Interviewer: The starting design is a nanobody aimed at a HEPN domain-containing protein from Cytophagales.

Target: MSGNVYTYMLLAEECLRDARYLLQNESYRSATVRAYYAYFDAVRALLATKNISSKSHSSIKMLFGEHFVQTGIFERADAKDFHKLFLLRQNSDYDADEEITELDAQDAVETASEFILQVEAYLRQTNFVS

Starting design: DVQLVESGGGLVQPGGSLRLSCAASGFTFSDYTMGWFRQAPGKEREFIGAIFRSGRYAFYAVSEKGRFTISRDNSKNTLYLQMNSLRPEDTAVYYCAALNPNAVRLDEVDYWGQGTLVTVSS

Co-folded model of the target and the binder:
Amino acid sequence: MSGNVYTYMLLAEECLRDARYLLQNESYRSATVRAYYAYFDAVRALLATKNISSKSHSSIKMLFGEHFVQTGIFERADAKDFHKLFLLRQNSDYDADEEITELDAQDAVETASEFILQVEAYLRQTNFVS
Amino acid sequence: DVQLVESGGGLVQPGGSLRLSCAASGFTFSDYTMGWFRQAPGKEREFIGAIFRSGRYAFYAVSEKGRFTISRDNSKNTLYLQMNSLRPEDTAVYYCAALNPNAVRLDEVDYWGQGTLVTVSS
Repeated sequence: MSGNVYTYMLLAEECLRDARYLLQNESYRSATVRAYYAYFDAVRALLATKNISSKSHSSIKMLFGEHFVQTGIFERADAKDFHKLFLLRQNSDYDADEEITELDAQDAVETASEFILQVEAYLRQTNFVS
Repeated sequence: DVQLVESGGGLVQPGGSLRLSCAASGFTFSDYTMGWFRQAPGKEREFIGAIFRSGRYAFYAVSEKGRFTISRDNSKNTLYLQMNSLRPEDTAVYYCAALNPNAVRLDEVDYWGQGTLVTVSS
């Protein structure tokens, strides 16, 4: 159990480091995509604590809401942030006319950073990570 | 020369309240996510909560802990912890911490305070 949780958190941390590097180098579209995956992998770590997994992005969002937000463990704002990043990632992948601004990328990276730290705090408190 | 100096600790009765302060100097306080940790006798240091650079968002280790509120005043380089409805199990040394600005983990702490003792007892 803790092995899968640890692995997903390691992936989330890698994505966040990449997002920060890309932000520093003014690769705003790519930074946003990496910030989304950092958030996404941290959610996968949370779901792994309950032996839940899925490859579907939509299912992962739904399951996070069901198991961690509706239960009061995480805030509704965390689900809203996840959805916002999901939409930004979709727009950055498929809408070449949509410009991702520096402010958009900064907000995405900060949102993912804050969430990853919250997830680590939860995992430490519930003894999944030391 | 970086310093984080906690104050406001002391003896308080169960059900009481206490406000801790952490005065920061020697670094750009507004660039840091700031956190509170505590260590009870014989136990490992545990995360209480943190507040991001703008002060708009704080997060806490335990959802049932609606008793604690973290705030910061970047103009005074000061971090605060308001503790309400205190219980004997809250007895600990409370530490202020400045996380690395690029931290991806809670253990990436650049600076620690020396701690302030809070004792909750009749």

How does it sit?

Designer: The structures and every shift in binding are computed, with no measurement to confirm them. Numbering runs sequentially along each chain, not by an antibody scheme.

The site is mostly helical. In the binder's CDR2 loop, Phe59 lies across target Leu117, Gln118 and Ala121, and Arg53 pairs with target Glu110. CDR3 makes backbone hydrogen bonds to target Arg20 and Glu120, while its Arg105 forms salt bridges with target Glu13 and Glu120. The framework reaches target Ala121 and Gln125.

Interviewer: Binder Asn102 rests against target Arg20 and hydrogen-bonds to it through the backbone. Does Asn102 to Glu make this a better binder?

Designer: Yes, in the prediction it does, and this becomes the working design. Glu102 keeps both contacts, while binder Val104 shifts from target Leu16 and Arg17 to Ile116. A negative charge may suit the arginine, but no salt bridge appears, so the cause is uncertain.

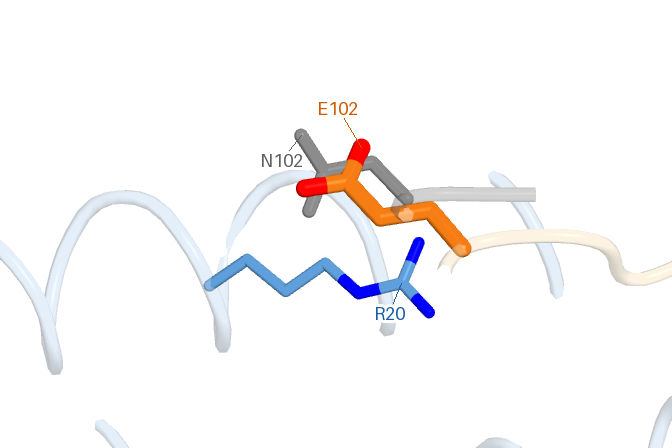
Asn102 to Glu beside target Arg20, with the old side chain gray, the new one orange and the target blue. Here and below, any dashes link polar atoms that lie close in one sampled model; the text goes by what most predictions agree on, which may be fewer bonds.

Interviewer: Binder Leu106 touches target Ala121, and its backbone bonds to target Glu120. Would binding be better or worse after Leu106 to Val?

Designer: Better, as modelled, and the replacement is kept. Valine holds the backbone bond and leans on target Arg124 instead. A side chain that branches close to the backbone may fit this spot more comfortably.

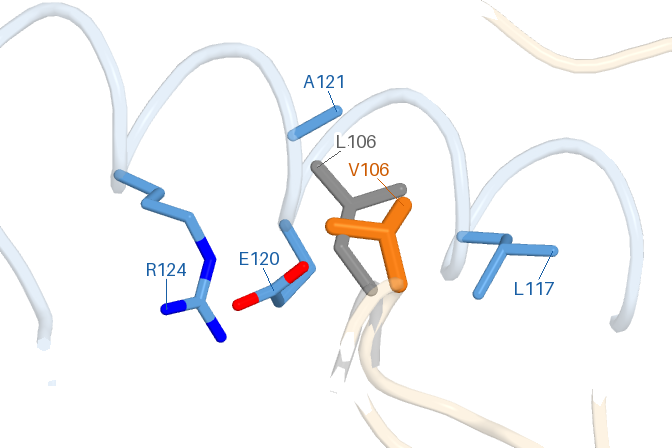
Leu106 to Val, with target Leu117, Glu120, Ala121 and Arg124.

Interviewer: Binder Asp107 lies against target Arg124 in a salt bridge. So if I introduce Asp107 to Leu, does binding go down?

Designer: Yes, predicted binding drops sharply, so Asp107 stays. The variant cannot be placed reliably on the target, which leaves its contacts unknown. A bulky, oily group may be unwelcome beside that arginine.

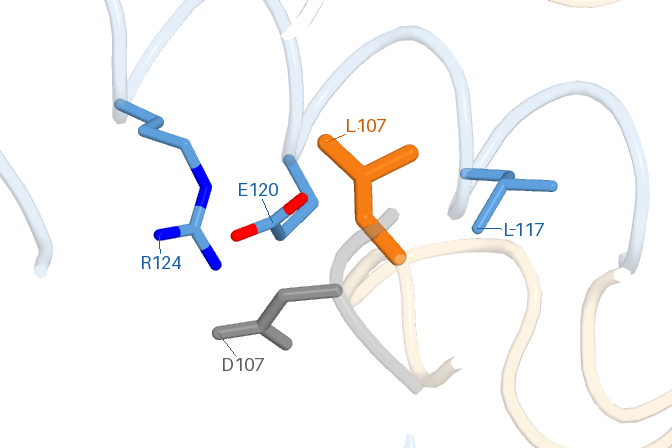
Asp107 to Leu, laid onto the earlier design's pose, with target Leu117, Glu120 and Arg124.

Interviewer: Binder Glu102 meets target Arg20, and Val106 meets target Glu120 and Arg124. Do Glu102 to Arg and Val106 to Leu together make a better binder?

Designer: No, a far worse one is predicted, and neither is kept. Both backbone bonds survive and Leu106 touches target Glu120 and Ala121, but binder Asp107 loses its salt bridge. Arg102 may repel target Arg20 while leucine undoes the earlier gain; their shares cannot be separated.

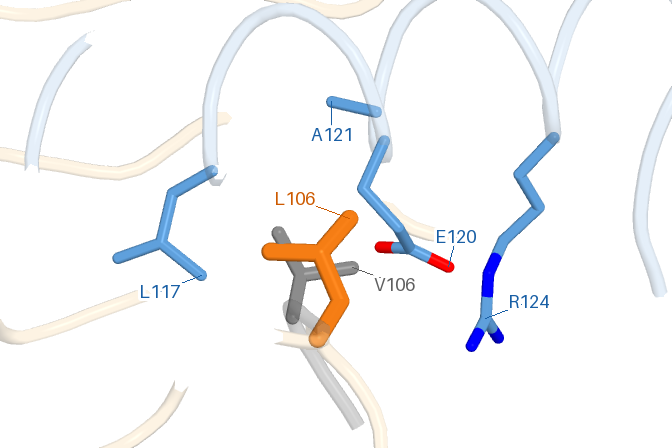
Val106 to Leu, with target Leu117, Glu120, Ala121 and Arg124.

Interviewer: With binder Glu102 still against target Arg20, would binding be better or worse after Glu102 to Asn?

Designer: Neither, it is expected to be similar, and Glu102 stays. Asparagine makes the same contacts. Glutamate's earlier advantage does not show now that Val106 is present, and the contacts don't explain why.

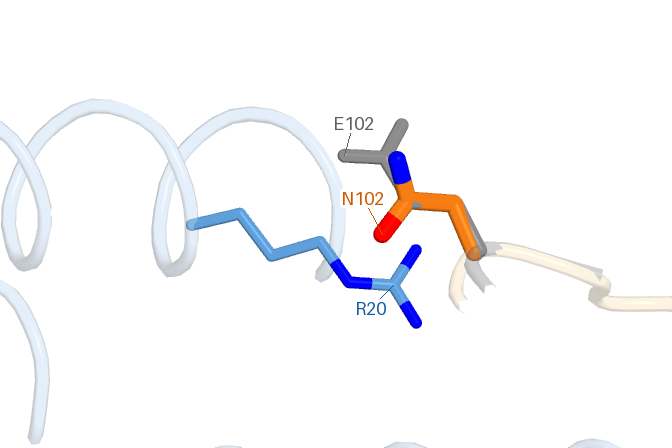
Glu102 to Asn beside target Arg20.

Interviewer: Binder Leu99 only grazes target Leu117. If I introduce Leu99 to Trp, does binding go down?

Designer: Yes, it drops in the prediction, so leucine remains. Tryptophan finds no lasting contact with the target, although binder Val106 picks up target Ala121. The large ring may be awkward to accommodate while offering nothing in return.

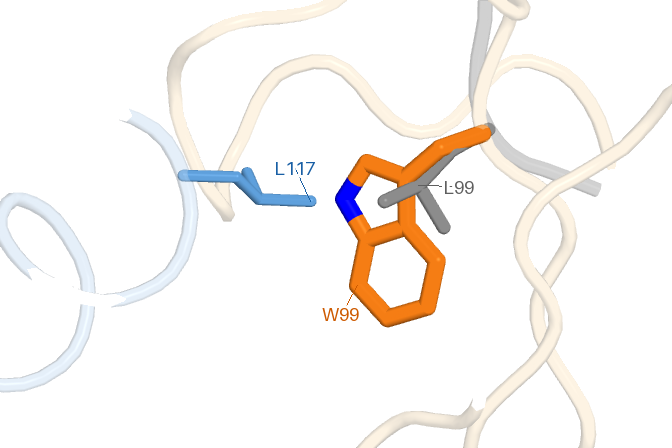
Leu99 to Trp near target Leu117.

Interviewer: Binder Arg53 pairs with target Glu110, and Leu99 still skims target Leu117. Does combining Arg53 to Asn with Leu99 to Gln improve the binder?

Designer: No, it is computed to be much worse, and both are dropped. Asn53 has no stable partner, Gln99 touches and hydrogen-bonds to target Tyr21, and binder Tyr57 stops resting on target Gln118. Losing the salt bridge is a plausible cost, but this step doesn't isolate it.

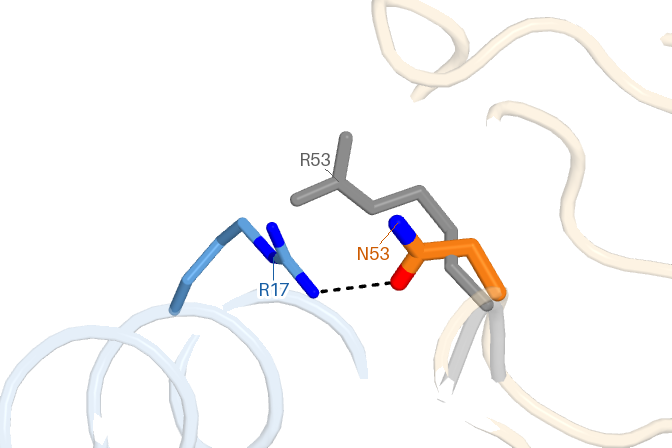
Arg53 to Asn, with the old binder laid onto the new pose and target Arg17 drawn.

Interviewer: Back to binder Asp107 and its salt bridge with target Arg124. Would binding be better or worse after Asp107 to Ser?

Designer: Neither, the prediction is similar, and the working design stands. Serine makes no steady contact; binder Phe47 and Phe59 leave target Ala121, and Tyr57 loses its bond to target Gln118. The bridge seems dispensable, suggesting that leucine's trouble lies in its bulk or greasiness.

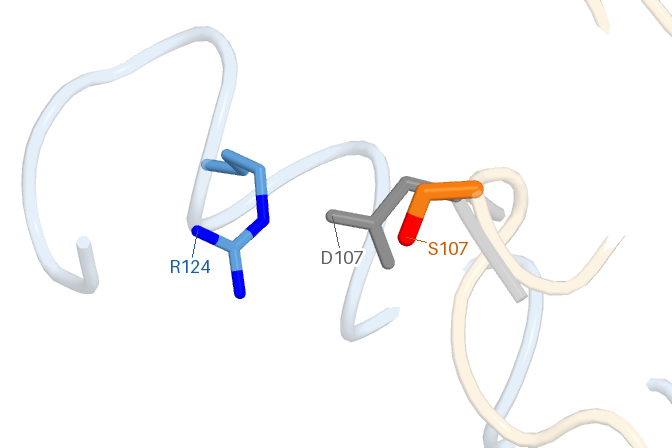
Asp107 to Ser beside target Arg124.

Interviewer: Binder Arg105 pairs with target Glu13 and lies along target Glu120. So if I introduce Arg105 to Tyr, does binding go down?

Designer: Yes, modelled binding falls steeply, so arginine stays. Tyrosine still touches target Glu120, but the salt bridge goes, along with contacts elsewhere to target Ile116, Gln118 and Ala121. A spot flanked by glutamates probably calls for a positive charge.

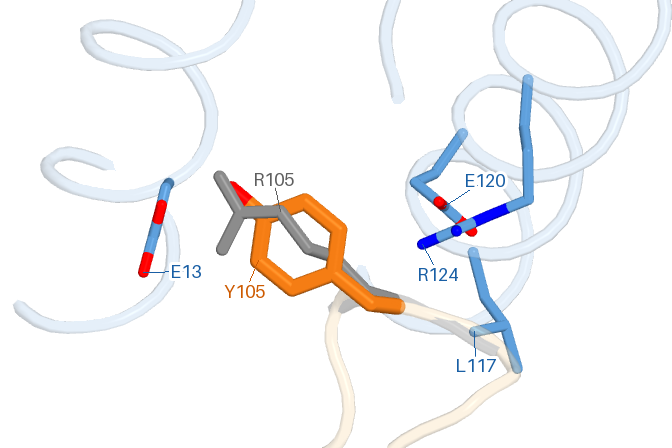
Arg105 to Tyr, with target Glu13, Leu117, Glu120 and Arg124.

Interviewer: Binder Val106 has its backbone bond to target Glu120 and leans on target Arg124. Does Val106 to Ile make a better binder?

Designer: No, it's predicted to be no different, and valine remains. Isoleucine keeps those contacts and adds target Leu117 and Ala121. Both residues branch at the first side-chain carbon, unlike leucine, and that shape may matter more than extra contact.

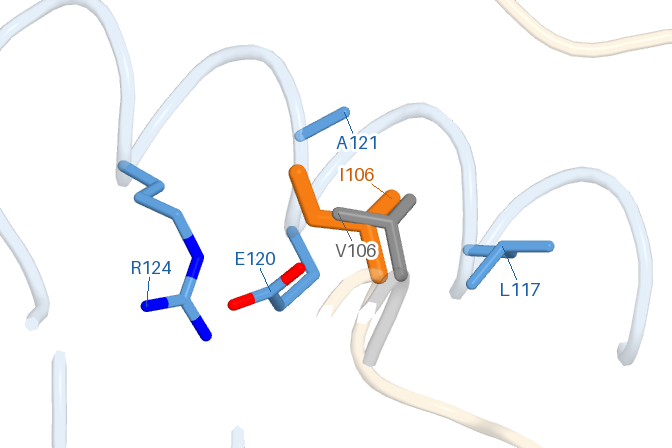
Val106 to Ile, with target Leu117, Glu120, Ala121 and Arg124.

Interviewer: Binder Phe52 covers target Glu114 and Gln118. Would binding be better or worse after Phe52 to Lys?

Designer: Worse, going by the prediction, so Phe52 stays. Lysine still touches target Glu114, bridges to Asp78 and hydrogen-bonds to Gln118, while binder Tyr57 loses hold of that glutamine. The new polar contacts may not repay the cost of shedding water and losing the ring.

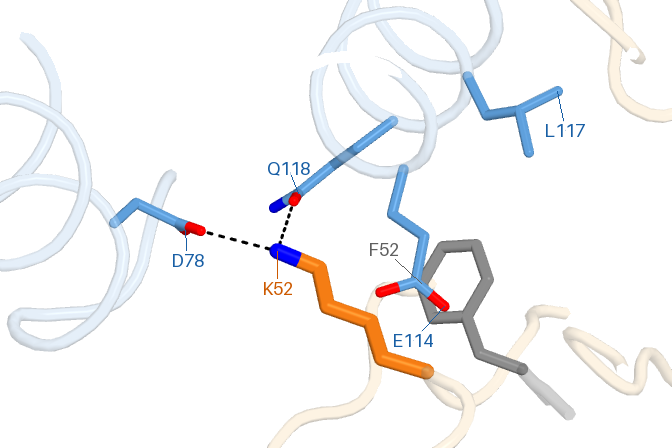
Phe52 to Lys, with target Asp78, Glu114, Leu117 and Gln118.

Interviewer: So binder Phe52 remains on target Glu114 and Gln118, and Val106 on target Glu120 and Arg124. If I introduce Phe52 to Ile and Val106 to Glu, does binding go down?

Designer: Yes, a large drop is predicted, and neither carries forward. No dependable arrangement of the complex emerges. Glu106 might be repelled by target Glu120, and removing the ring might also hurt, but either could be responsible.

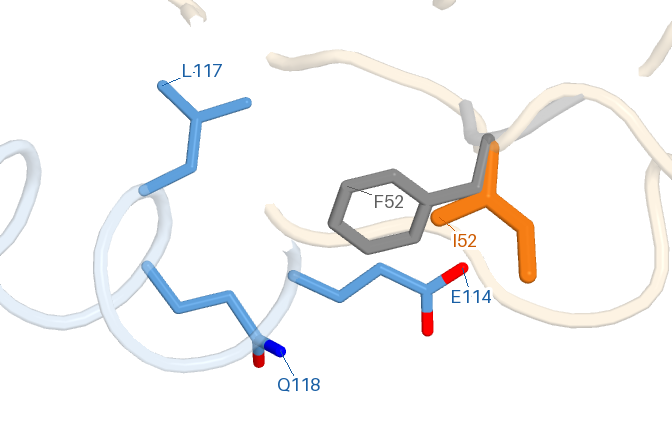
Phe52 to Ile, laid onto the earlier design's pose, with target Glu114, Leu117 and Gln118.

Interviewer: Binder Phe59 spans target Leu117, Gln118 and Ala121. Does Phe59 to His make this a better binder?

Designer: No, a much worse one as computed, so phenylalanine is retained. Histidine touches and hydrogen-bonds to target Gln118 but gives up Leu117 and Ala121. That nonpolar patch probably prefers the larger, more hydrophobic ring.

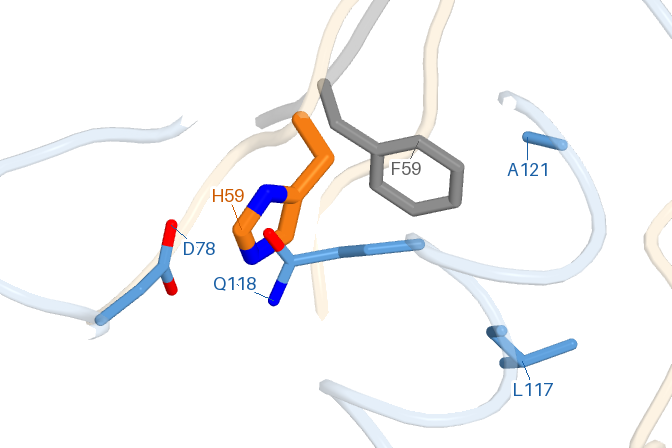
Phe59 to His, with target Asp78, Leu117, Gln118 and Ala121.

Interviewer: Binder Tyr57 rests on target Gln118 with a hydrogen bond, and Asp107 pairs with target Arg124. Would binding be better or worse after Tyr57 to Gly plus Asp107 to Thr?

Designer: Better, the prediction says, and both enter the working design. Gly57 makes no steady contact and Thr107 only brushes target Arg124, but binder Ser54 gains a hydrogen bond to target Glu114, and Leu99 settles on target Leu117. The loops may seat more easily, though neither replacement can take the credit alone.

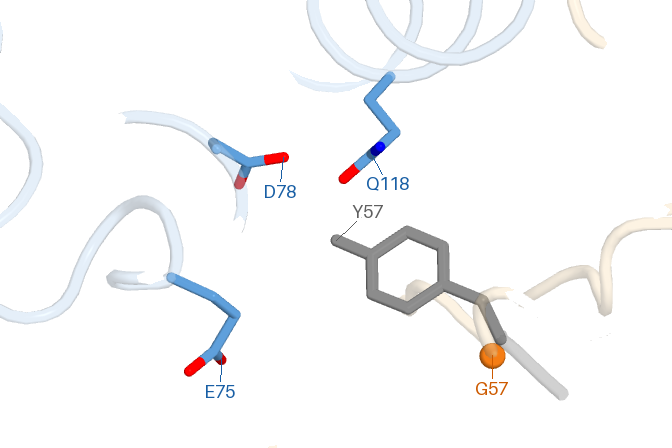
Tyr57 to Gly, with target Glu75, Asp78 and Gln118.

Interviewer: Binder Ala103 is just within reach of target Arg20, Ser113 and Leu117. If I introduce Ala103 to Ile, does binding go down?

Designer: Yes, it is expected to drop, so alanine stays. Isoleucine finds no regular partner. Binder Val104 gains contacts, but Leu99 leaves target Leu117 and Glu102 no longer lies against target Arg20. The added bulk probably displaces the loop.

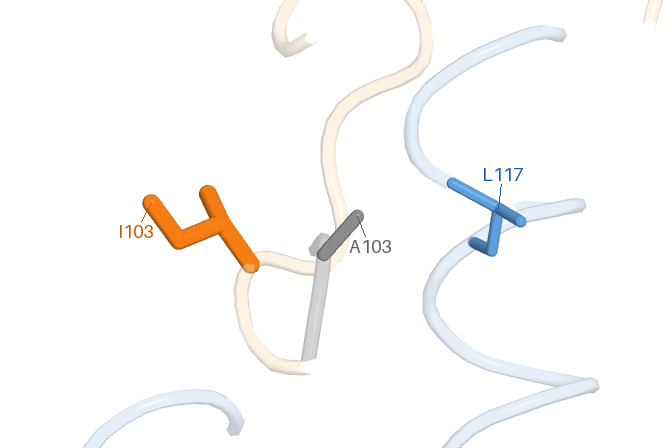
Ala103 to Ile near target Leu117.

Interviewer: Binder Val104 sits against target Glu13 and Ile116. Does Val104 to Thr make a better binder?

Designer: No, it's about the same as modelled, and valine is kept. Threonine, similar in shape, preserves both contacts and adds a hydrogen bond to target Glu13. That bond may simply replace one with water.

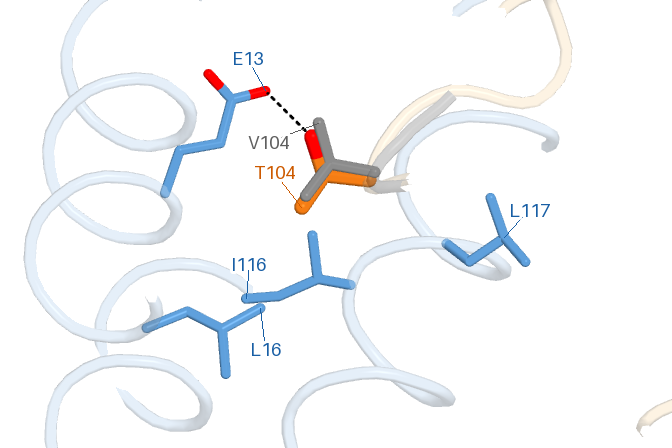
Val104 to Thr, with target Glu13, Leu16, Ile116 and Leu117.

Interviewer: Binder Leu99 now rests on target Leu117. Would binding be better or worse after Leu99 to Phe?

Designer: Neither, predicted binding is similar, so Leu99 stays. Phenylalanine has no persistent target contact; binder Val106 gains target Ala121, and Lys65 loses its bond to the backbone of target Ile73. Direct contact from position 99 seems to matter little.

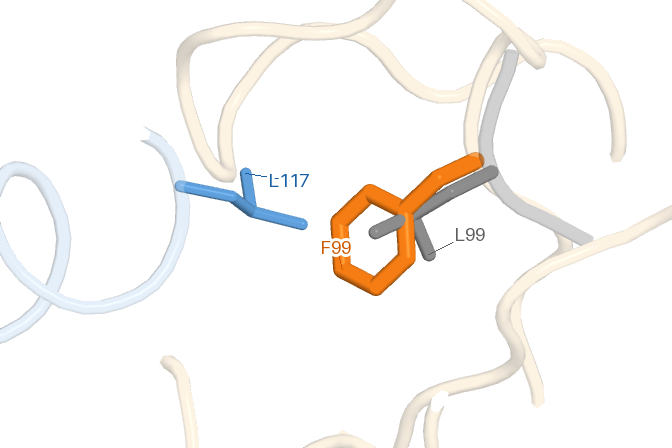
Leu99 to Phe near target Leu117.

Interviewer: Binder Glu102 holds target Arg20, and Thr107 brushes target Arg124. So if I introduce Glu102 to Asn and Thr107 to Leu, does binding go down?

Designer: Yes, computed binding drops a long way, and neither is adopted. Asn102 keeps only the backbone bond, Leu107 scarcely reaches target Leu117 and Ala121, and binder Leu99 and Val104 lose target Leu117 and Ile116, respectively. Leucine is the likelier cause, given the single replacements at these positions, though those come from an earlier working design.

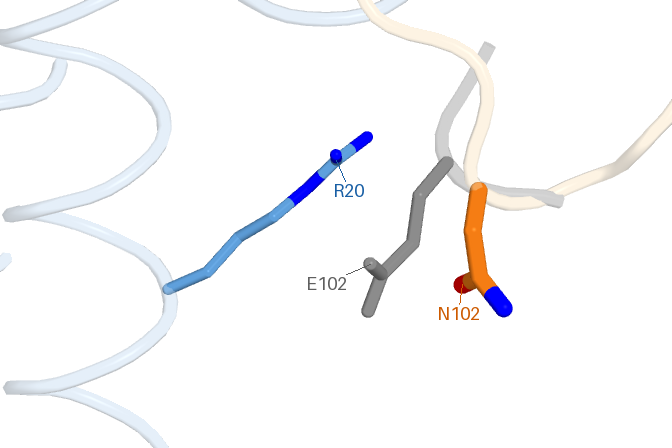
Glu102 to Asn, with target Arg20.

Interviewer: Which design comes out best overall?

Designer: The one carrying Tyr57 to Gly, Asn102 to Glu, Leu106 to Val and Asp107 to Thr. It is predicted to bind far better than the start, with a confidently modelled interface.

Final design: DVQLVESGGGLVQPGGSLRLSCAASGFTFSDYTMGWFRQAPGKEREFIGAIFRSGRGAFYAVSEKGRFTISRDNSKNTLYLQMNSLRPEDTAVYYCAALNPEAVRVTEVDYWGQGTLVTVSS

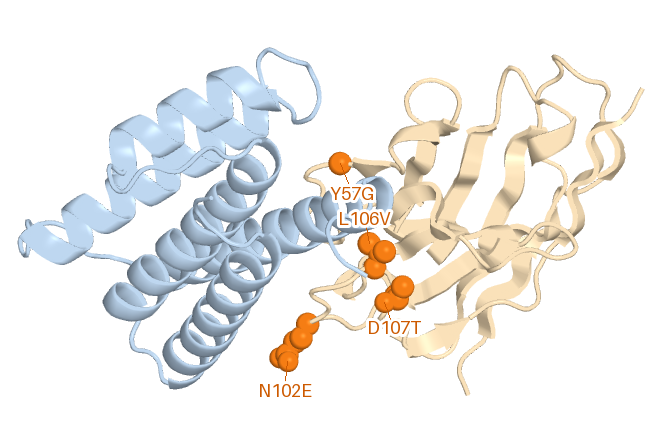
The whole final complex, with the target pale blue, the binder pale orange and the side chains that differ from the start as orange spheres.

Interviewer: What does this target want from a binder?

Designer: The predictions favor a hydrophobic ring at binder position 59, over target Leu117 and Ala121, and a positive side chain at 105, paired with target Glu13. They prefer phenylalanine to lysine at binder position 52. Binder Arg53, Ser54 and Arg56 engage the acidic patch of target Glu110 and Glu114, though no step isolates their contributions.

In CDR3, the favored designs keep backbone bonds from position 102 to target Arg20 and from 106 to target Glu120. That goes with glutamate or asparagine at 102, small alanine at 103, valine or threonine at 104, valine or isoleucine at 106, and a small polar residue at 107.

The predictions argue against tryptophan at binder position 99, bulk at 103 and leucine at 107. Less certainly, since the evidence comes from paired replacements, they discourage arginine at 102 and glutamate at 106, where each would face a like charge. An added hydrogen bond or salt bridge does not by itself promise better predicted binding, especially when it costs a well-seated phenylalanine.